# Mutations in a minibinder against a Rhizophagus syntaxin N-terminal domain protein

The starting design was an 84-residue minibinder that laid two helices along a helical target, a syntaxin N-terminal domain-containing protein from Rhizophagus.

Target sequence: MATTNLIANVNRGLERIENHIRGVGTPMQNPANVIDGIRGSLNTIRVTLQNITAERDQYQNILNDTNNQERDLGNQLRDSRNQNLRLQRLLDES

Starting design: DDDDDDDDDEPQRRMAKRFEEAEELVKALGKAGRRLRRIYREAKRRHKKNFDPEDRELFKELIEMIIEEVEEFYEDIREFKKLK

Co-folded model of the target and the binder:
């Protein structure tokens, strides 16, 4: 939602510039301010995308660690079960 | 038990929401990029009629800045799509 407002601000600024170039409507009083506003909005969008990507990387690392722990525990459980089965067979053969 | 799934769902739900916001950003950036290219081409074609020299230089600098930012956005979009 905040990002949607930033994109809307960029589009509004670009439309004002387009209309100014075409001679439609009232000319812009200060084109430099409109350009600076567009630059600021684009930079904020870029920073936002970088932050979302970094957050995803953090969650992916946590998920990978959890999966590795689950695999290790599963292997330990299987080994313990196999040992119990082996011991039971030895008891039965006695 | 199922109670542990509720706690684990909060990070996944936040990540899914952030991912969806990022996809909306990708769509919006694509529209902005196409609009930037159209305005750039139109500005080049029309600067004969209603362009004073000071405005021409300012819009040239804007066009160069926008092209650079659009390229950065598309790189971010590619990187984000790889993660999806």

The binder's first helix made most of the contacts. At one end, its Met15, Arg18 and Phe19 met the target between Ile52 and Tyr59. Its Leu25 and Leu29 covered target Ile45, its Leu36 and Ile39 covered target Leu14, and its Arg35 paired with target Glu18. The second helix reached target residues including Ile35, Arg39 and Arg46.

All structures and effects described here were predicted by computation, not measured. Each candidate was made from, and compared with, the best design so far, called the template.

## F19Y and E72D

Binder Phe19 rested against target Arg56, while binder Glu72 had no consistent partner. With F19Y and E72D, the candidate was predicted to bind as tightly as the template, which was retained. The tyrosine kept target Arg56 and added Ile52, and the aspartate stayed unengaged. Both mutations preserved the character of the side chain, which may explain the tolerance.

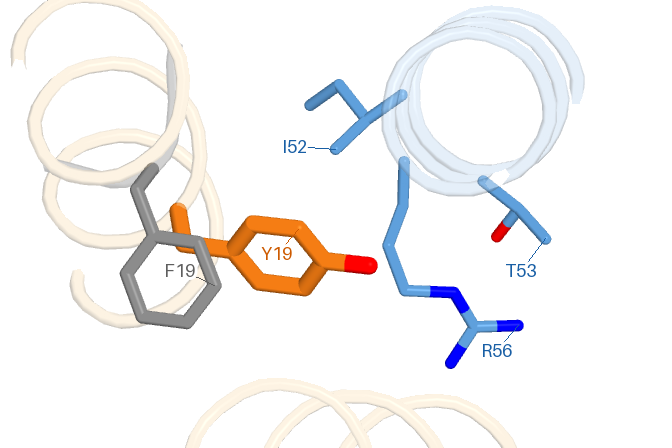
F19Y near target Ile52, Thr53 and Arg56, with the old side chain in gray, the new one in orange and target residues in blue. Throughout, dashed lines are the polar contacts of just the one model drawn; the discussion ignores those that don't recur across predictions.

## M15V

Binder Met15 lay against target Arg56 and Tyr59. M15V probably made no real difference to computed affinity and was not kept. The shorter valine reached only target Arg56. Other contacts along the helix were lost or gained, perhaps offsetting one another.

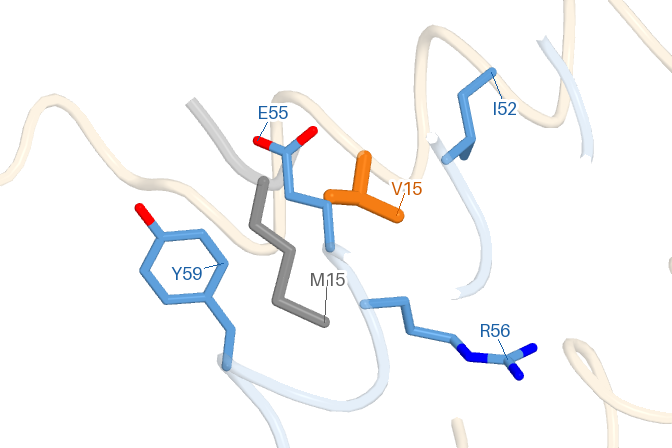
M15V with target Ile52, Glu55, Arg56 and Tyr59.

## L83D

Binder Leu83, at the end of the second helix, had no stable contact with the target. Given L83D, the candidate was expected to equal the template in binding, and leucine stayed. The aspartate found no partner either, suggesting that the position mattered little in this template.

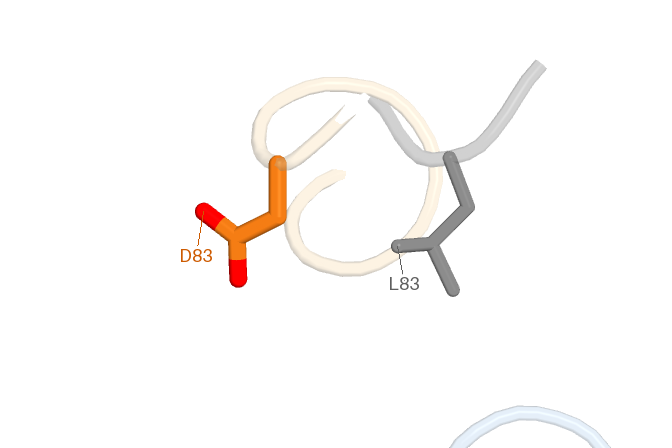
L83D, with the old binder overlaid on the new pose and no target residue near enough to draw.

## A32N

Binder Ala32, in the first helix, only grazed target Asn11. A32N left predicted binding essentially unchanged and was not adopted. The asparagine hydrogen-bonded to target Asn11 and touched Leu14. Losses elsewhere, including the salt bridge from binder Glu42 to target Arg22, may have cancelled any benefit.

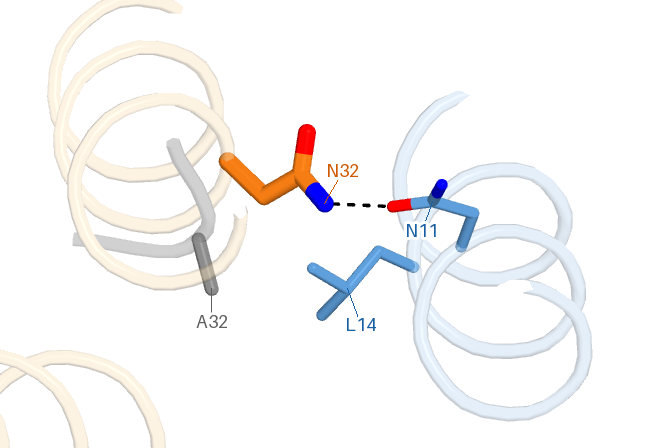
A32N with target Asn11 and Leu14.

## R35Y

Binder Arg35 touched target Glu15 and formed a salt bridge with Glu18. In the model, the R35Y candidate seemed to bind about as strongly as the template, which stood. The tyrosine lay against target Leu14 and Glu18 and hydrogen-bonded to the latter, apparently compensating for the lost charge pair.

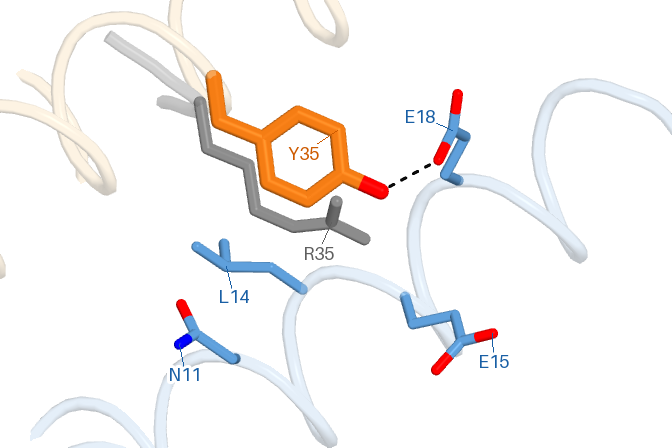
R35Y with target Asn11, Leu14, Glu15 and Glu18.

## R35P

The same binder arginine, beside target Glu15 and Glu18, was changed to proline. In silico, R35P lowered affinity, and it was discarded. The candidate could not be placed reliably on the target, so its contacts were unknown. Proline lacks the backbone amide hydrogen that helices use for hydrogen bonding, and it probably disturbed the first helix.

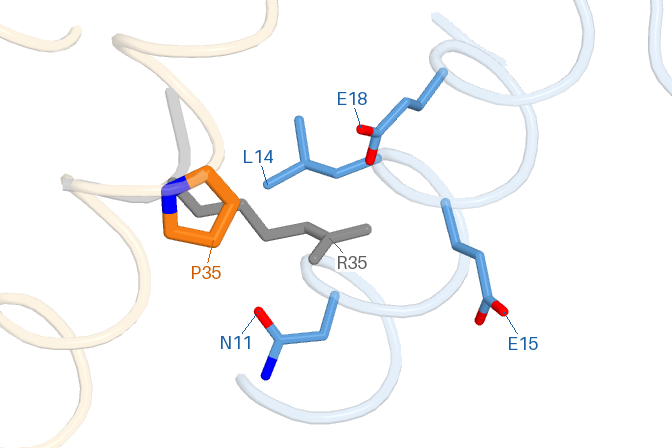
R35P with target Asn11, Leu14, Glu15 and Glu18.

## A32H and F59Q

Binder Ala32 brushed target Asn11, and binder Phe59, in the second helix, sat against target Ile17 and Ile21. A32H with F59Q gave a predicted looser binder than the template, and neither was kept. No trustworthy arrangement of the complex emerged. Crowding by histidine or the loss of a hydrophobic ring could have been responsible, but the two effects could not be separated.

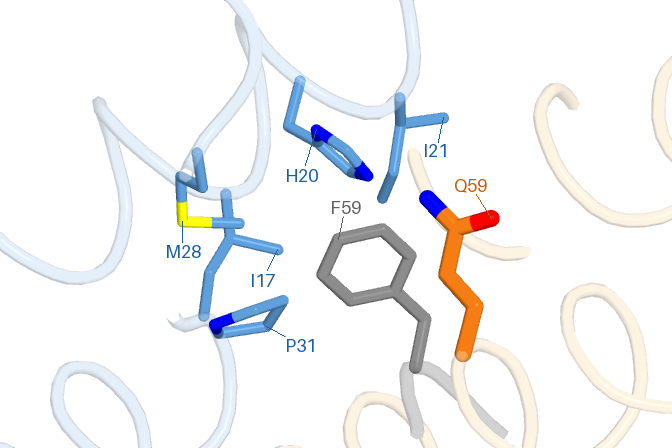
F59Q with target Ile17, His20, Ile21, Met28 and Pro31.

## V70L

Binder Val70, in the second helix, made no lasting contact with the target. The prediction for V70L was a probable gain in affinity, and this candidate became the template.

The leucine did not engage the target either. Elsewhere, binder Arg46 gained contact with target Ile21 and a hydrogen bond to its backbone, and binder Glu72 paired with target Arg46. Binder Glu42 lost its salt bridge to target Arg22. The effect was presumably indirect: leucine favors helices more than valine does and may have adjusted how the binder's helices sat together.

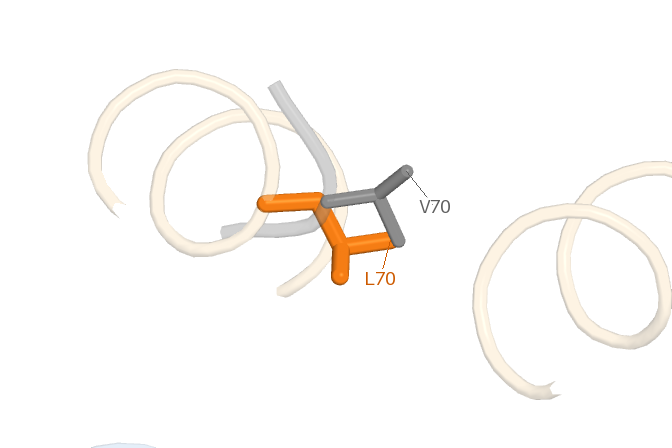
V70L, with no target residue near enough to draw.

## I39M

Binder Ile39 lay against target Leu14 and Glu18. With I39M, the candidate was expected to match the template in binding, so isoleucine remained. The methionine kept both contacts and extended to target Ile17 and Ile21. Among other shifts, binder Leu62 lost target Ile17 and Ile35, so the longer side chain may simply have redistributed the packing.

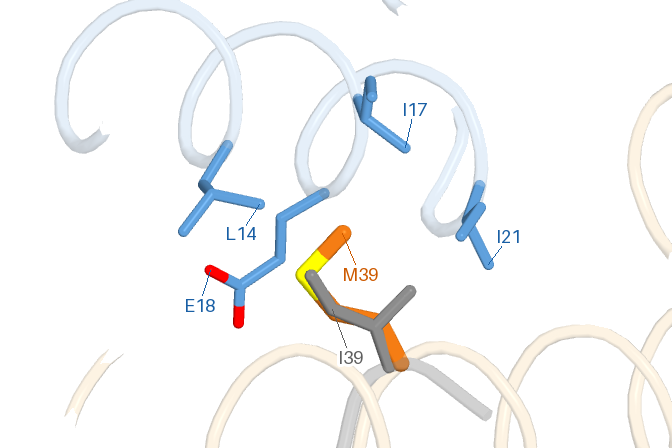
I39M with target Leu14, Ile17, Glu18 and Ile21.

## F73N

Binder Phe73, in the second helix, pressed against target Leu42 and Arg46. F73N improved predicted binding and was carried forward with V70L. The asparagine only skimmed target Leu49, and binder Leu62 lost target Ile17. These contacts did not explain the gain, although removing a bulky ring may have let the helix settle more comfortably.

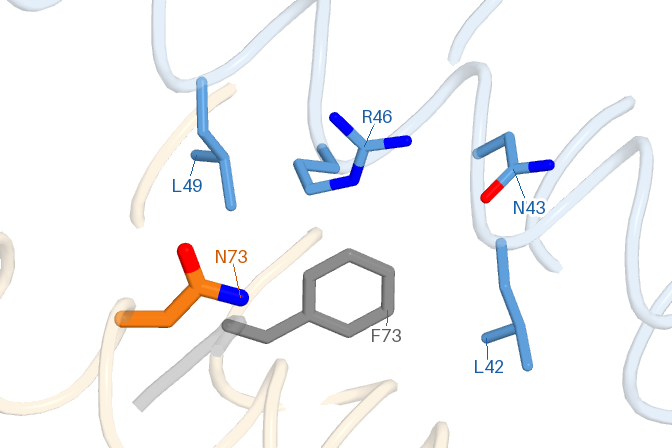
F73N with target Leu42, Asn43, Arg46 and Leu49.

## E61S

Binder Glu61, in the second helix, formed a salt bridge with target Arg39. The modelled E61S candidate appeared to bind about as strongly as the template and was not kept. The serine had no regular partner, while binder Leu83 gained a backbone hydrogen bond to target Arg56. The salt bridge seemed dispensable, as solvent-exposed charge pairs often are.

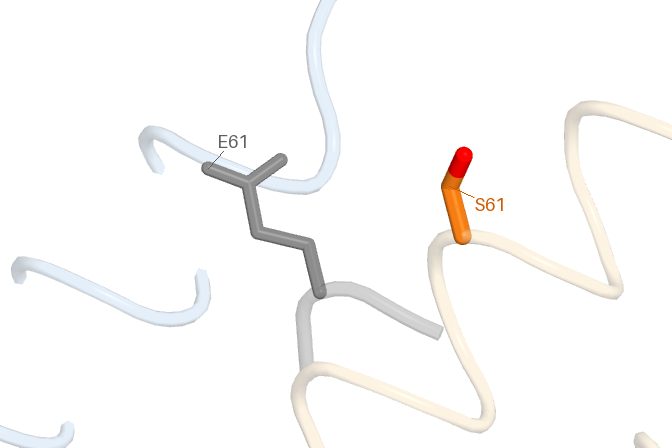
E61S, with the old binder overlaid on the new pose and no target residue near enough to draw.

## A28L

Binder Ala28, in the first helix, sat against target Ile7. By computation, A28L reduced affinity, and alanine was retained. The leucine still reached only target Ile7, while other residues of the helix lost contacts with target Leu14, Arg22 and Leu49. The larger side chain may have wedged the helix away from a closely fitting surface.

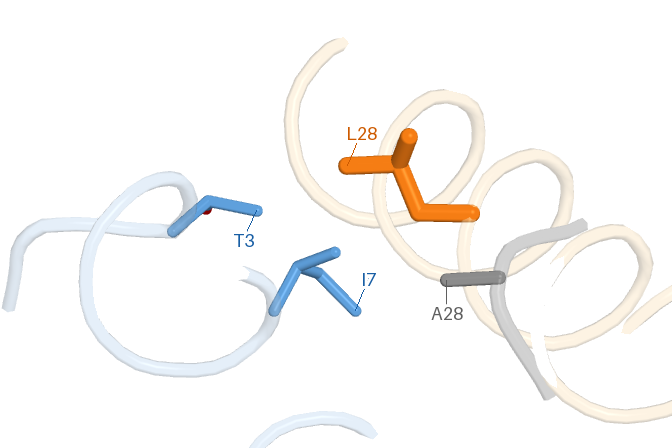
A28L with target Thr3 and Ile7.

## E69Q and K84L

Binder Glu69, in the second helix, lay against target Arg46 and formed a salt bridge with it. The binder's terminal Lys84 had no persistent contact. E69Q with K84L produced a predicted far tighter binder than the template, and both were carried forward.

The glutamine lay against target Arg39 and Leu42, while the leucine remained free. Binder Leu62 and Met65 gained target Pro31 and Ala32, respectively, and binder Arg46 hydrogen-bonded to the backbone of target Arg22. Binder Leu58 released target Pro31, and binder Met65 released target Arg39. Removing the charge at position 69 may have let the second helix reseat, but neither mutation was tested alone.

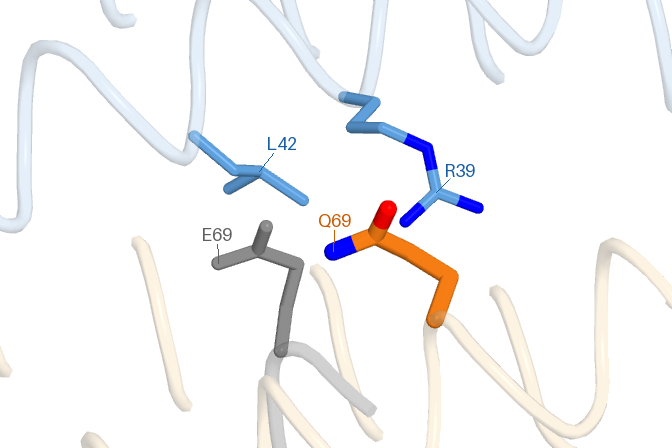
E69Q with target Arg39 and Leu42, the old binder overlaid on the new pose.

## I66V

Binder Ile66, in the second helix, made only glancing contact with target Ile35. The prediction for I66V was a probable loss of affinity, so the template stood. The valine no longer reached the target consistently. Binder Leu62 lost target Pro31, and binder Glu72 lost its salt bridge to target Arg39, suggesting that isoleucine's extra carbon supported the surrounding interface.

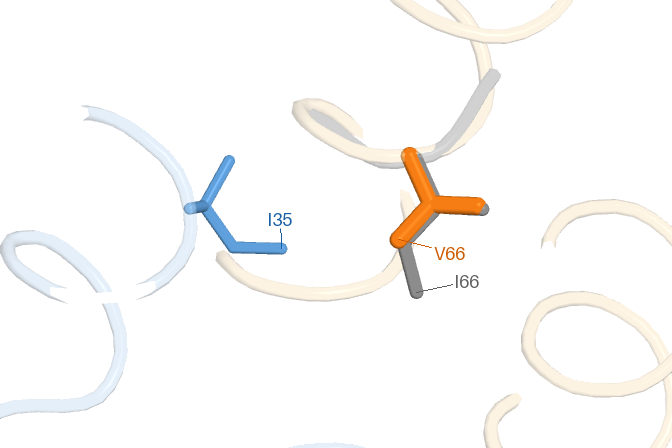
I66V with target Ile35.

## A32I and L83S

In this template, binder Ala32 lightly touched target Val10, Leu14 and Leu42, and binder Leu83 rested on target Ile52 and Arg56. Given A32I and L83S, the candidate was expected to fall short of the template in binding and was dropped.

The binder shifted, with the isoleucine against target Val10 and the serine just reaching target Gln60. Binder Arg46 lost its hydrogen bond to the backbone of target Arg22. Either branched bulk at position 32 or the loss of the leucine could have contributed. The earlier tolerance of L83D did not settle the matter, because the leucine had then been unengaged.

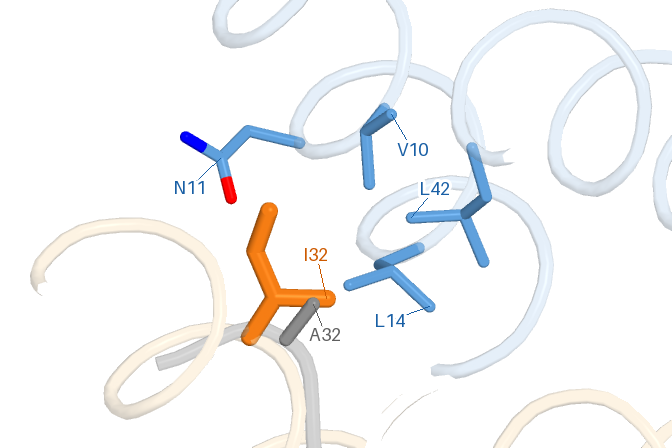
A32I with target Val10, Asn11, Leu14 and Leu42.

## P11I and F80L

Binder Pro11 touched target Tyr59, and binder Phe80, in the second helix, spanned target Arg46, Leu49 and Gln50. In the model, the candidate with P11I and F80L seemed to bind far less strongly than the template, and it was set aside.

The isoleucine touched target Tyr59 and Ile62, but the leucine held none of the ring's contacts. The binder moved, and its Arg38 lost a salt bridge to target Glu18. Loss of an aromatic anchor was a plausible cause, though a contribution from P11I could not be excluded.

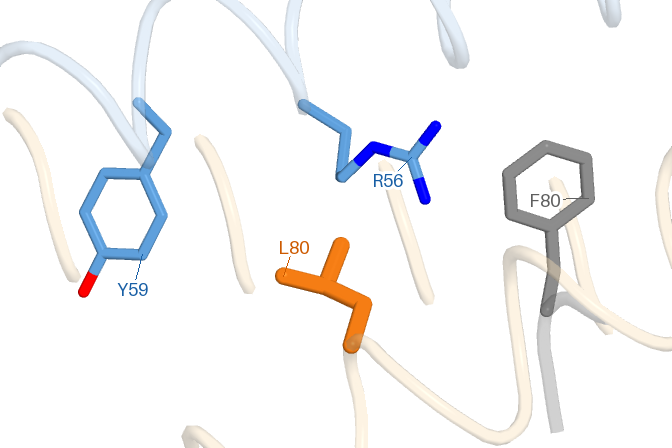
F80L with target Arg56 and Tyr59, the old binder overlaid on the new pose.

## E61F

Binder Glu61 by now only brushed target Ala32. In silico, E61F lowered affinity sharply, and it was not kept. The phenylalanine found no stable partner, binder Arg38 lost its salt bridge to target Glu18, and binder Leu62 lost target Pro31. Since serine had been tolerated in an earlier template, the large hydrophobic ring was a likelier cause than the missing charge.

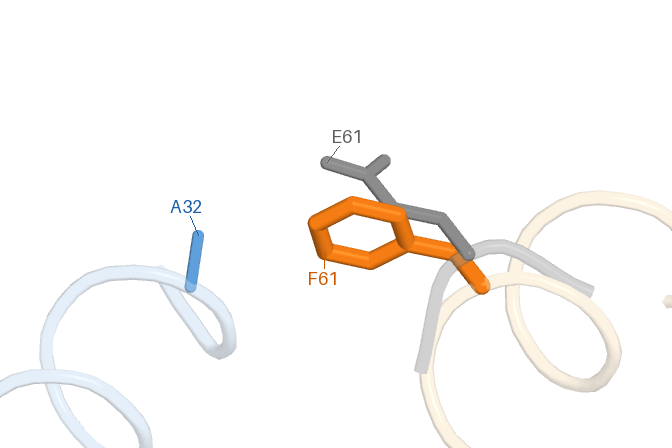
E61F with target Ala32.

## N50H and F51L

Binder Asn50 and Phe51, in the loop between the helices, had no sustained target contacts in this template. Together, N50H and F51L worsened predicted binding and were not adopted. The histidine made a backbone hydrogen bond to target His20, and the leucine grazed target His20, Ile21 and Pro31. Binder Arg46, Leu62 and Met65 lost the contacts gained with E69Q and K84L, so the altered loop may have engaged at their expense.

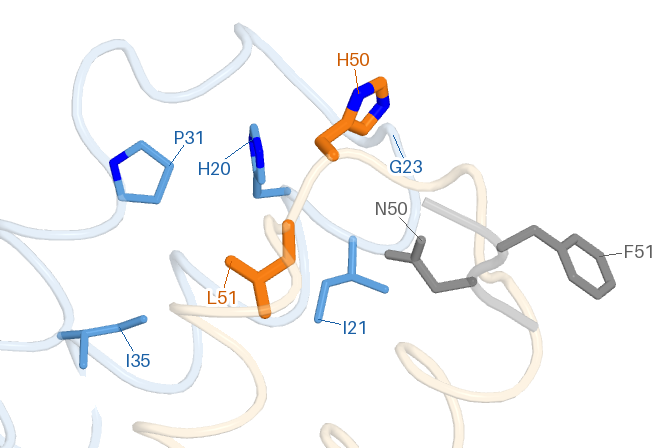
N50H and F51L with target His20, Ile21, Gly23, Pro31 and Ile35, the old binder overlaid on the new pose.

## The design with E69Q, V70L, F73N and K84L

The best design overall carried these four mutations. It was predicted to bind far better than the starting design, and its interface was modelled with confidence.

Final sequence: DDDDDDDDDEPQRRMAKRFEEAEELVKALGKAGRRLRRIYREAKRRHKKNFDPEDRELFKELIEMIIEQLEENYEDIREFKKLL

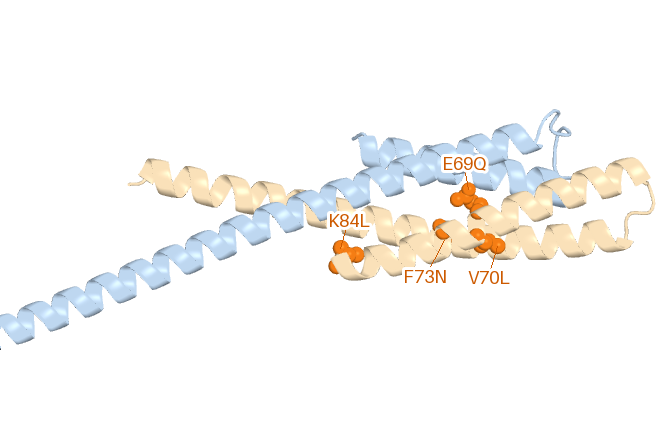
The final complex, with the target in pale blue, the binder in pale orange and side chains that differ from the start as orange spheres.

## What the predictions favored

The predictions favored a first helix with a hydrophobic face flanked by charge pairs. Binder Met15, Phe19, Leu25, Leu29, Leu36 and Ile39 covered a target surface running from Tyr59 past Ile45 to Leu14. Binder Arg18 paired with target Glu55, and binder Arg35 and Arg38 with target Glu18. This helix tolerated valine at position 15, tyrosine at 19 or 35, asparagine at 32 and methionine at 39, but extra contacts there brought no predicted gain.

All retained mutations lay in or just after the second helix. The favored arrangement had leucine at 70, a smaller polar residue at 73, and glutamine at 69 together with leucine at 84. Hydrophobic binder Leu62 and Met65 covered target Pro31, Ala32 and Ile35, with isoleucine preferred to valine at binder position 66. Acidic binder Glu68, Glu72 and Asp76 met target Arg39 and Arg46, and aromatic binder Phe80 lay across target Arg46, Leu49 and Gln50.

The predictions disfavored proline at binder position 35, leucine in place of the small Ala28, and phenylalanine at 61. On less direct evidence from paired mutations, they also argued against bulky residues at 32, changes to the loop at 50 and 51, and replacing Phe59, Phe80 or an engaged Leu83 with smaller or more polar side chains.